The target is a DUF3052 domain-containing protein from Clostridium, and the sequence shown may be just one domain of it. Its binding site spans a helix, neighbouring strands and loops, with hydrophobic side chains bordered by charged ones.

Target sequence: MESTVYKKMRLKEGTSGVYLYAPEAYIDMAAEQDFVNFSEKDKYGFVHLFISSKKDYEDRIDEAISKLEDGGALWISYPKSDRKNKYDVNRDILFALTPEKDYIACSSVALDEIWAAMRFKKI

Starting binder, an 84-residue minibinder: DDEEFRRLIREFEELVREFERLVEEREEEEEDVDEDMLEQLEFFAEIIESMLKNGSFSPEQLRSIYRVMRKFYEEFIREREERQ

Here is the predicted structure of the unmutated complex.
């Protein structure tokens, strides 16, 4: 996974960010770049939540929102299904979940062959 | 129930066609378009078509999704009218 994903996400250089429940490959990539500032804060301009199931979303979404600054970018990543791995969360399912929290998806990118990411804004 | 679901499906289909028309219009006119807005419209059109094709959501979920998408569409139309 390459740090150029942050430019694909249209983040500004120096953005304060946090990732939650990220896989090791993401953590390693995040540690080797300084485009996004992952220093600890109370609230962040970029919150990147990872989920692998609908239950993960339900368990983790409120924590992710609580760390987001007003007007900040909320991103949620989920694994792409393939013939070997079937997940109970995908693009369309996640799109249908977030309106309950007053968020709507507005774009998506691929992070790598395993992970997709969607950006959400408050409505 | 069945009637409400079919009505929602028809309304979603109409919204998809409206989004598709807006995307085609922007491409043909070569207008200076907010890149984020175009990306959002293309994203919505793709998702709405996928949701209608798969049809696996409850009426309650469909109503919630429709409400927020309609608000986005109305905001987009209002902004376009203000530019004219």

The binder's second and third helices, and the loop between them, face the target's helical stretch from R91 to E100 and strand from I104 to S108. Nothing here was measured: all structures and effects on binding come from computational prediction. Each round makes replacements in the template, the best design so far, and is judged against it.

## Round 1

Binder E30 lies in a loop with no steady target contact, while F44, in helix 2, rests against target F95 and I104. Would ordering E30->G with F44->Q give a better binder?

Yes, a far better one is predicted, and it becomes the template. Q44 keeps both neighbours and adds a hydrogen bond to the backbone of target A105. Pairing an amide with a strand backbone plausibly explains the gain, though G30, still without contacts, could contribute.

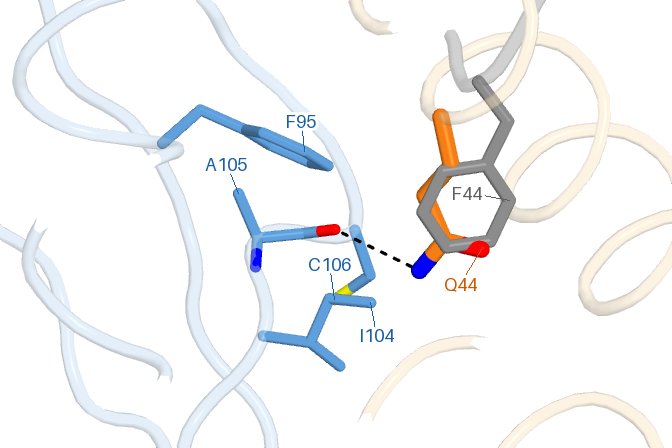
F44->Q beside target F95, I104, A105 and C106, with the old side chain gray, the new one orange and target residues blue. The close-ups each come from a single predicted structure, whose polar contacts are dashed; a bond that most other predictions lack is treated as absent in the text.

## Round 2

Binder I48, in helix 2, leans on target F95, and S64, in helix 3, grazes target P99. How does I48->E with S64->A rate for affinity: positive, negative or null?

Strongly negative, most likely, so the template stays. The model cannot place this binder reliably. A charge beside the hydrophobic F95 is a reasonable suspect, but the replacements are not tested separately.

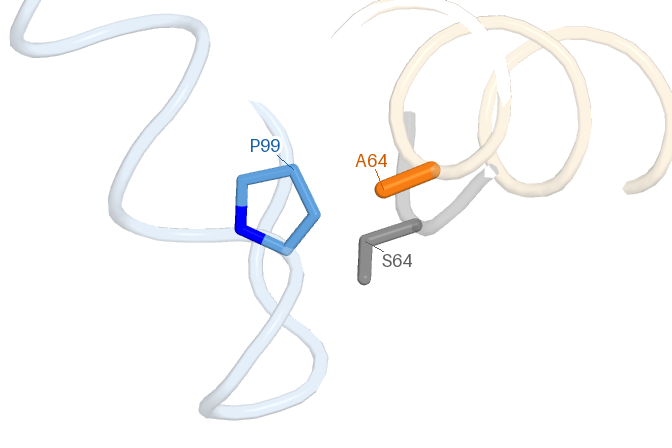
S64->A near target P99.

## Round 3

Binder Q40, in helix 2, touches target C106. R67, in helix 3, hydrogen-bonds to the backbone of target P99 and forms a salt bridge with target D102. Is Q40->N with R67->M favourable or unfavourable for binding?

Neither; the prediction looks neutral, and the pair is dropped. N40 still meets C106, while M67 makes no lasting contact. The arginine's polar links seem dispensable, perhaps because water competes for them.

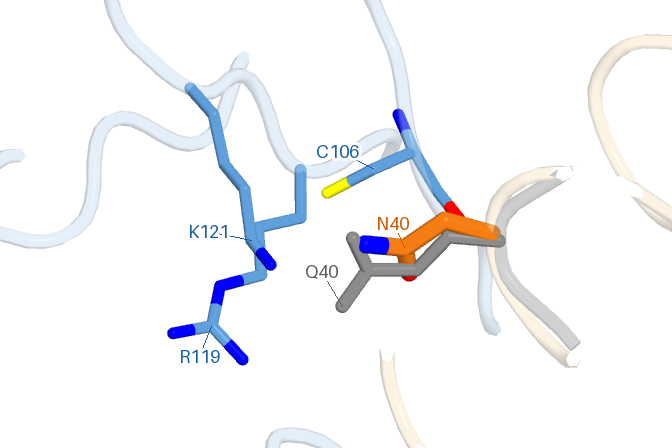
Q40->N with target C106, R119 and K121.

## Round 4

Binder Q44 reaches target F95, I104 and the A105 backbone, and M51, further along helix 2, lies against target D92 and F95. Would Q44->N with M51->E make a better binder?

No, a much worse one is predicted, and neither is kept. N44 loses the hydrogen bond and only brushes F95 and I104, while E51 loses steady contact. Asparagine may be too short, and glutamate may be repelled by D92.

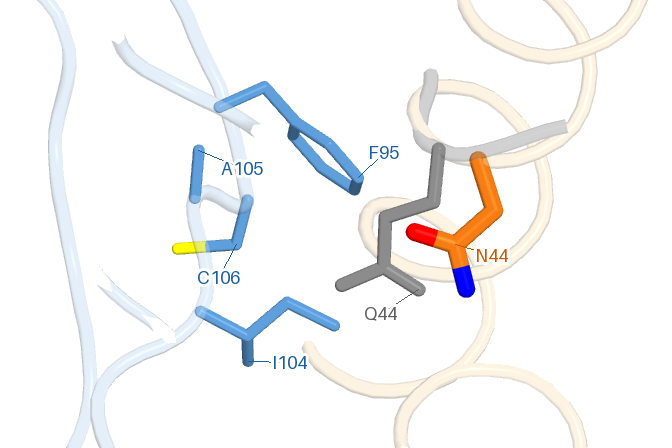
Q44->N with target F95, I104, A105 and C106.

## Round 5

In helix 2, binder E39 forms a salt bridge with target R10, and F43 covers target A105 through S108, plus M118. Is E39->I with F43->H positive, negative or null for affinity?

Most likely very negative; the template stands. No dependable binding arrangement emerges. The more polar histidine may suit the strand surface poorly, although the loss of E39's charge could also matter.

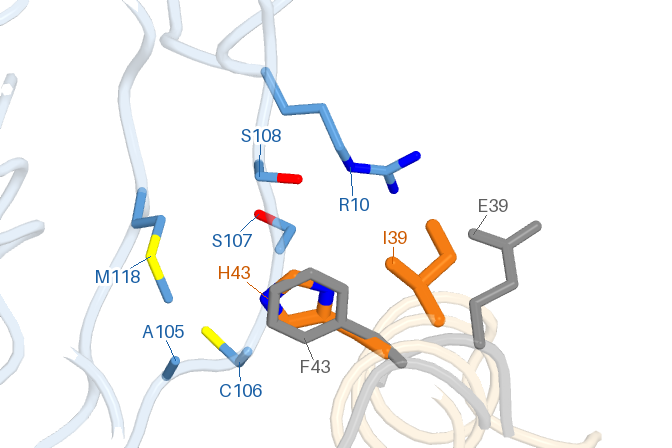
F43->H and E39->I with target R10, A105 to S108 and M118.

## Round 6

Binder F43 covers that same strand patch, and V68, in helix 3, sits against target P99 and I104. Does F43->R with V68->I favour or disfavour binding?

It is predicted to be highly unfavourable and is discarded. Again the binder's placement is uncertain. Both pairs that put a polar residue at 43 fare badly, suggesting a need for hydrophobic character, though neither isolates that position.

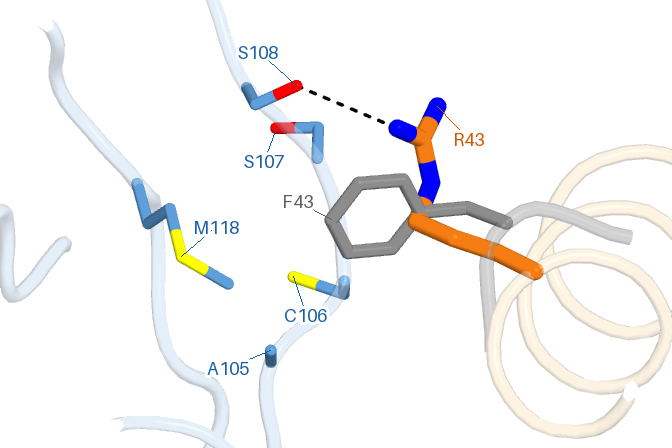
F43->R with target A105 to S108 and M118.

## Round 7

Binder E75, in helix 3, only just reaches target K121. Would ordering E75->K yield a better binder?

No, an equivalent one is expected, so E75 stays. K75 has no stable contact, and binder Q40 picks up a hydrogen bond to K121. The charge reversal is probably tolerated because lysine can turn toward solvent.

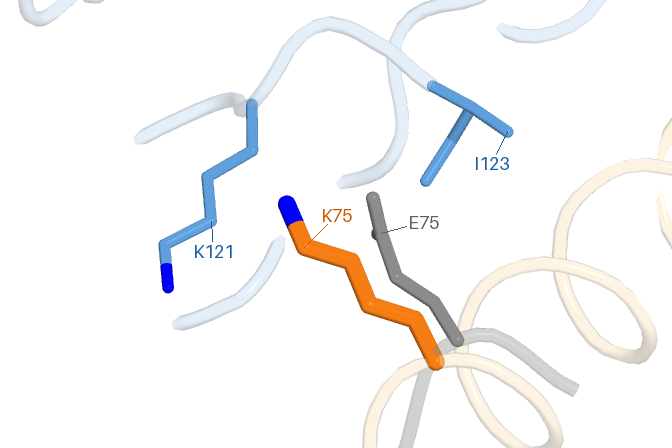
E75->K near target K121 and I123.

## Round 8

Binder Q40 rests on target C106. How does Q40->A rate for affinity?

Positive, most likely, and A40 enters the template. It keeps the C106 contact, and no new contacts explain the gain. Alanine favours helices and may fit here without burying a polar amide, which both glutamine and asparagine carry.

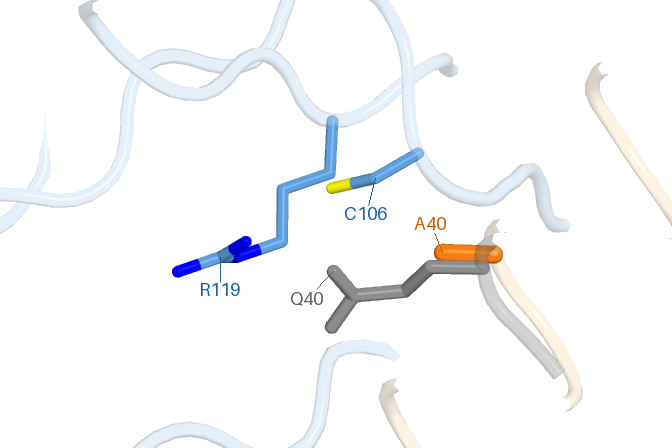
Q40->A with target C106 and R119.

## Round 9

Binder V68 nestles against target P99 and I104. Is V68->G favourable or unfavourable?

Neither; computed binding hardly moves, and V68 stays. G68 merely skims target I104 and I123, and binder R67 loses its polar links. Binder F72 now reaches target C106, which may offset the missing side chain.

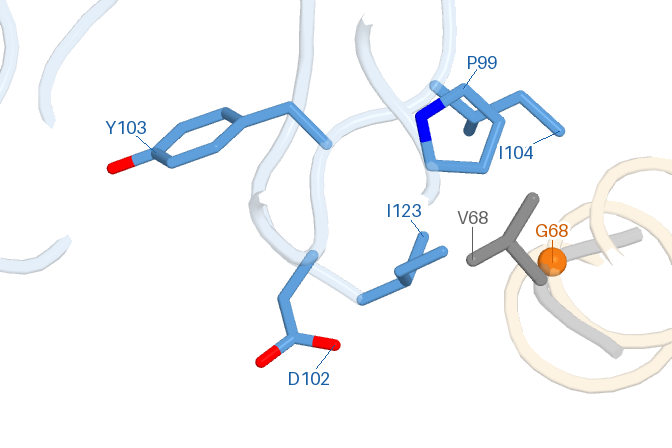
V68->G with target P99, D102, Y103, I104 and I123.

## Round 10

Binder M51 contacts target D92 and F95, while S64 lightly touches target P99 and E100. Would M51->V with S64->R give a better binder?

Yes, a better one is predicted, and both are carried forward. V51 retains D92, R64 lies against E100, and binder M69 gains contact with F95, although R67's polar links disappear. Arginine's reach and charge suit an acidic neighbour, but either replacement could drive the gain.

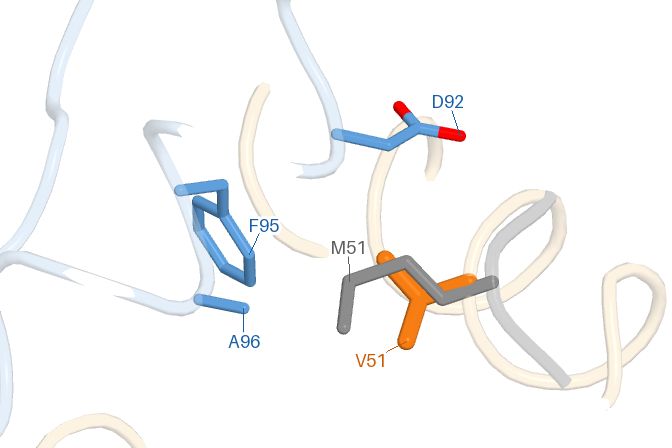
M51->V with target D92, F95 and A96.

## Round 11

Binder I47, in helix 2, presses against target R91 and F95. Is I47->V positive, negative or null for affinity?

Null, most likely, leaving the template unchanged. V47 keeps both neighbours and also touches target D92. A slightly smaller branched side chain apparently does the same job.

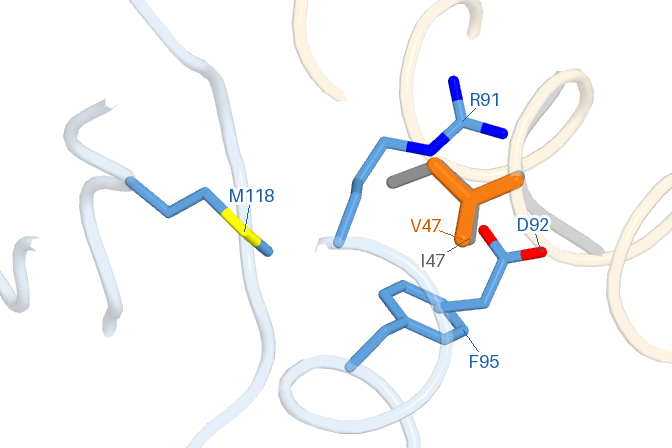
I47->V with target R91, D92, F95 and M118.

## Round 12

Binder S50, in helix 2, hydrogen-bonds to target D92, and F57, in the following loop, covers target D92, I93 and A96. Is S50->K with F57->H favourable or unfavourable?

Strongly unfavourable in the prediction, so both are dropped. K50 loses the hydrogen bond and brings positive charge close to target R91, while H57 only grazes A96. Repulsion and lost hydrophobic cover are both plausible causes.

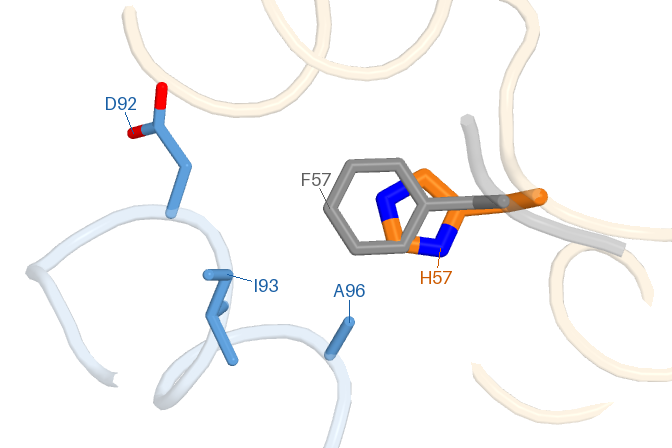
F57->H with target D92, I93 and A96.

## Round 13

Binder I48 now makes only glancing contact with target F95. Would ordering I48->A give a better binder?

Yes, the model predicts a better binder, which becomes the template. A48 is just as marginal a contact, but binder R67 regains its links to target P99 and D102. Less bulk may let the helices settle more comfortably, without the charge that glutamate introduced here.

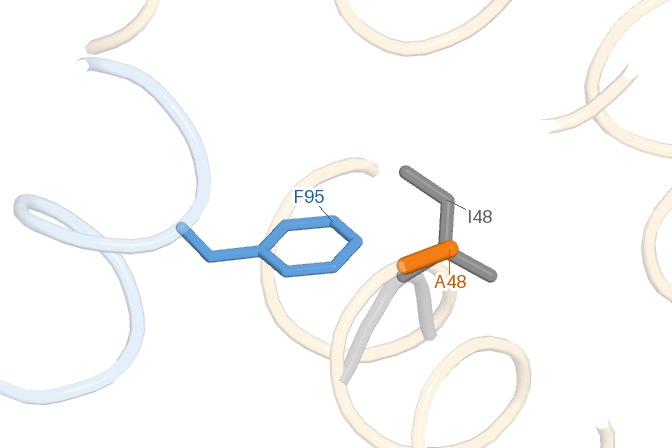
I48->A near target F95.

## Round 14

Binder A48 skims target F95, and R67 engages the target's P99 backbone and D102. How does A48->I with R67->E rate for affinity?

Negative, most likely, and the template holds. I48 still hardly reaches F95, E67 loses both links, and binder Q44 and M69 slip off F95. Undoing the previous round could explain the decline by itself, so any added cost from an acid near D102 is uncertain.

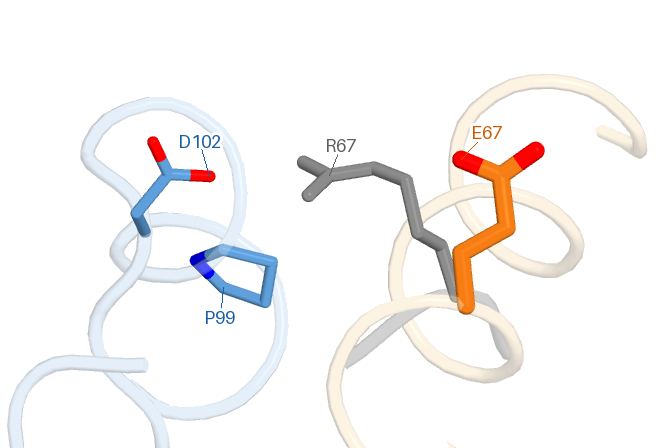
R67->E with target P99 and D102.

## Round 15

In this template, binder E75 forms a salt bridge with target K121. Does E75->Y favour or disfavour binding?

It is predicted to be very unfavourable and is not kept. Y75 lies against target I104 and I123 and hydrogen-bonds to K121, but the binder shifts. Binder Q44 leaves I104, and I47 and V51 leave target D92. Since lysine was tolerated, the ring probably does harm by displacing the binder, despite its own new contacts.

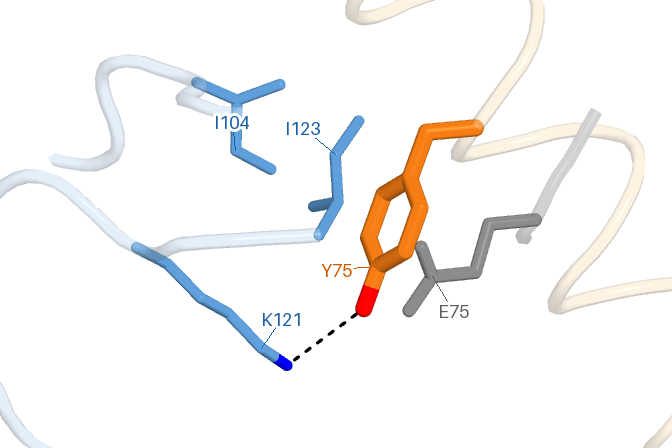
E75->Y with target I104, K121 and I123.

## Round 16

Binder I47 touches target R91, D92 and F95. Would I47->T make a better binder?

No, an equivalent one is predicted, so I47 remains. T47 holds only F95, while binder F43 gains contact with R91. Threonine shares the branched shape of isoleucine and valine, which may be enough here.

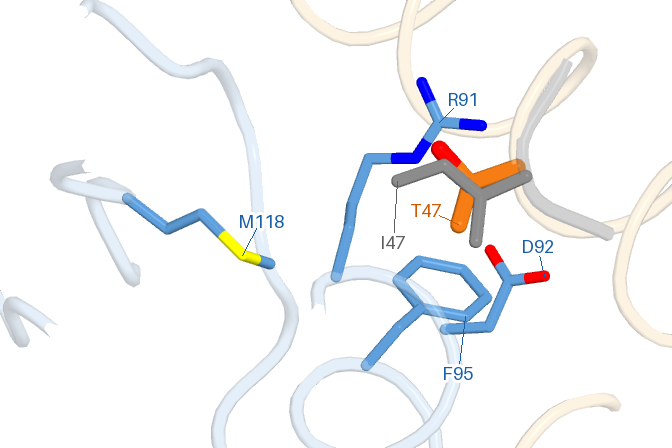
I47->T with target R91, D92, F95 and M118.

## Round 17

Binder F43 spans target A105 through S108, plus M118. Is F43->L positive, negative or null for affinity?

Most likely null, and F43 is retained. L43 keeps target C106, S107 and S108 but gives up A105 and M118. Alongside the histidine and arginine pairs, this suggests that hydrophobicity matters more than aromaticity.

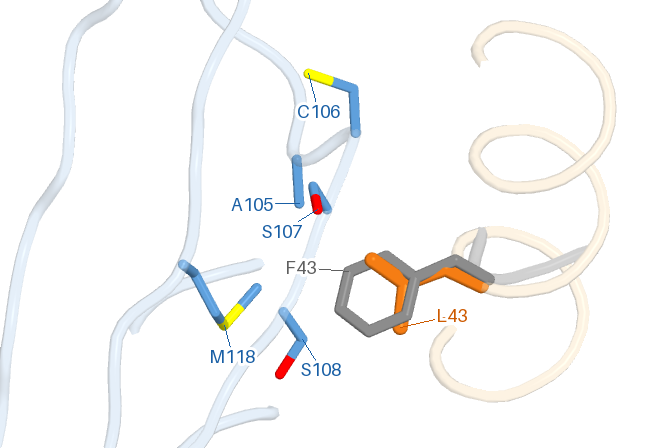
F43->L with target A105 to S108 and M118.

## Round 18

Binder E39 and E75 form salt bridges with target R10 and K121, respectively. Is E39->N with E75->D favourable or unfavourable?

Neither; it looks neutral in the model, and the template stays. Both bridges vanish, leaving N39 brushing target C106 and D75 brushing target I123. These charge pairs seem to add little, which points toward H43 as the likelier problem in round 5.

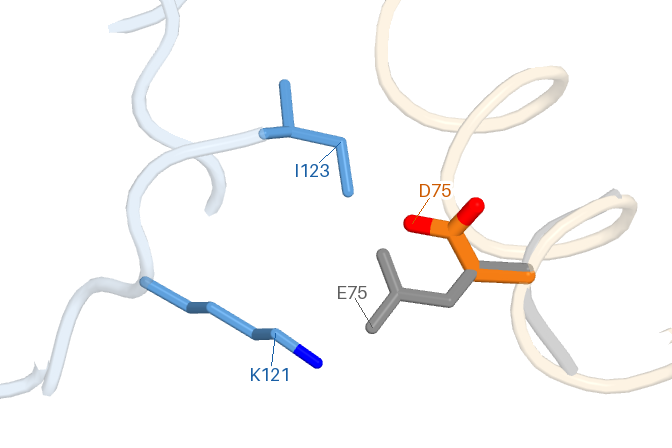
E75->D near target K121 and I123.

## What this target wants

The best design comes from round 13 and carries E30->G, Q40->A, F44->Q, I48->A, M51->V and S64->R. It is predicted to bind far better than the start, with a confidently modelled interface.

Final sequence: DDEEFRRLIREFEELVREFERLVEEREEEGEDVDEDMLEALEFQAEIAESVLKNGSFSPEQLRRIYRVMRKFYEEFIREREERQ

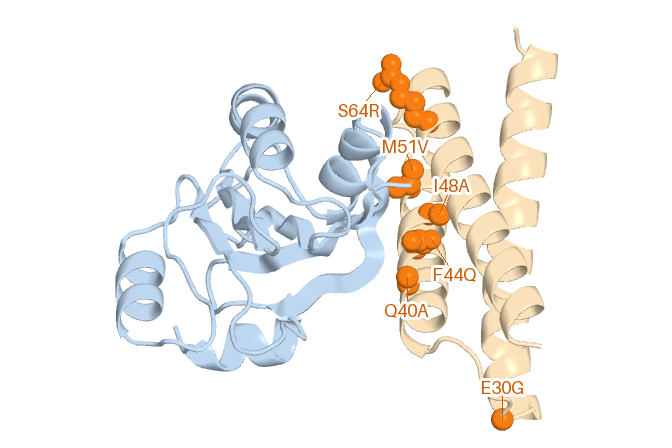
The final complex, with the target pale blue, the binder pale orange and side chains that differ from the start as orange spheres.

The predictions favour an interface built around target F95, I104 and the adjoining strand. Binder position 43 suits phenylalanine or leucine, while glutamine at 44 can reach the target's A105 backbone. Alanine is preferred at 40 and 48, and 47 accepts isoleucine, valine or threonine. Along the target helix, the favoured binder residues are S50 and V51 near target D92, F57 over target A96, and R64 beside target E100, though these were tested only in pairs.

Binder I65, M69 and F72 add hydrophobic cover but were never varied, and 68 tolerates even glycine. The salt bridges from binder 39, 67 and 75 appear optional. The predictions argue against tyrosine at 75 and, on evidence from paired replacements, against polar residues at 43 or 57, a shorter amide at 44, acids at 48 or 51, and lysine at 50.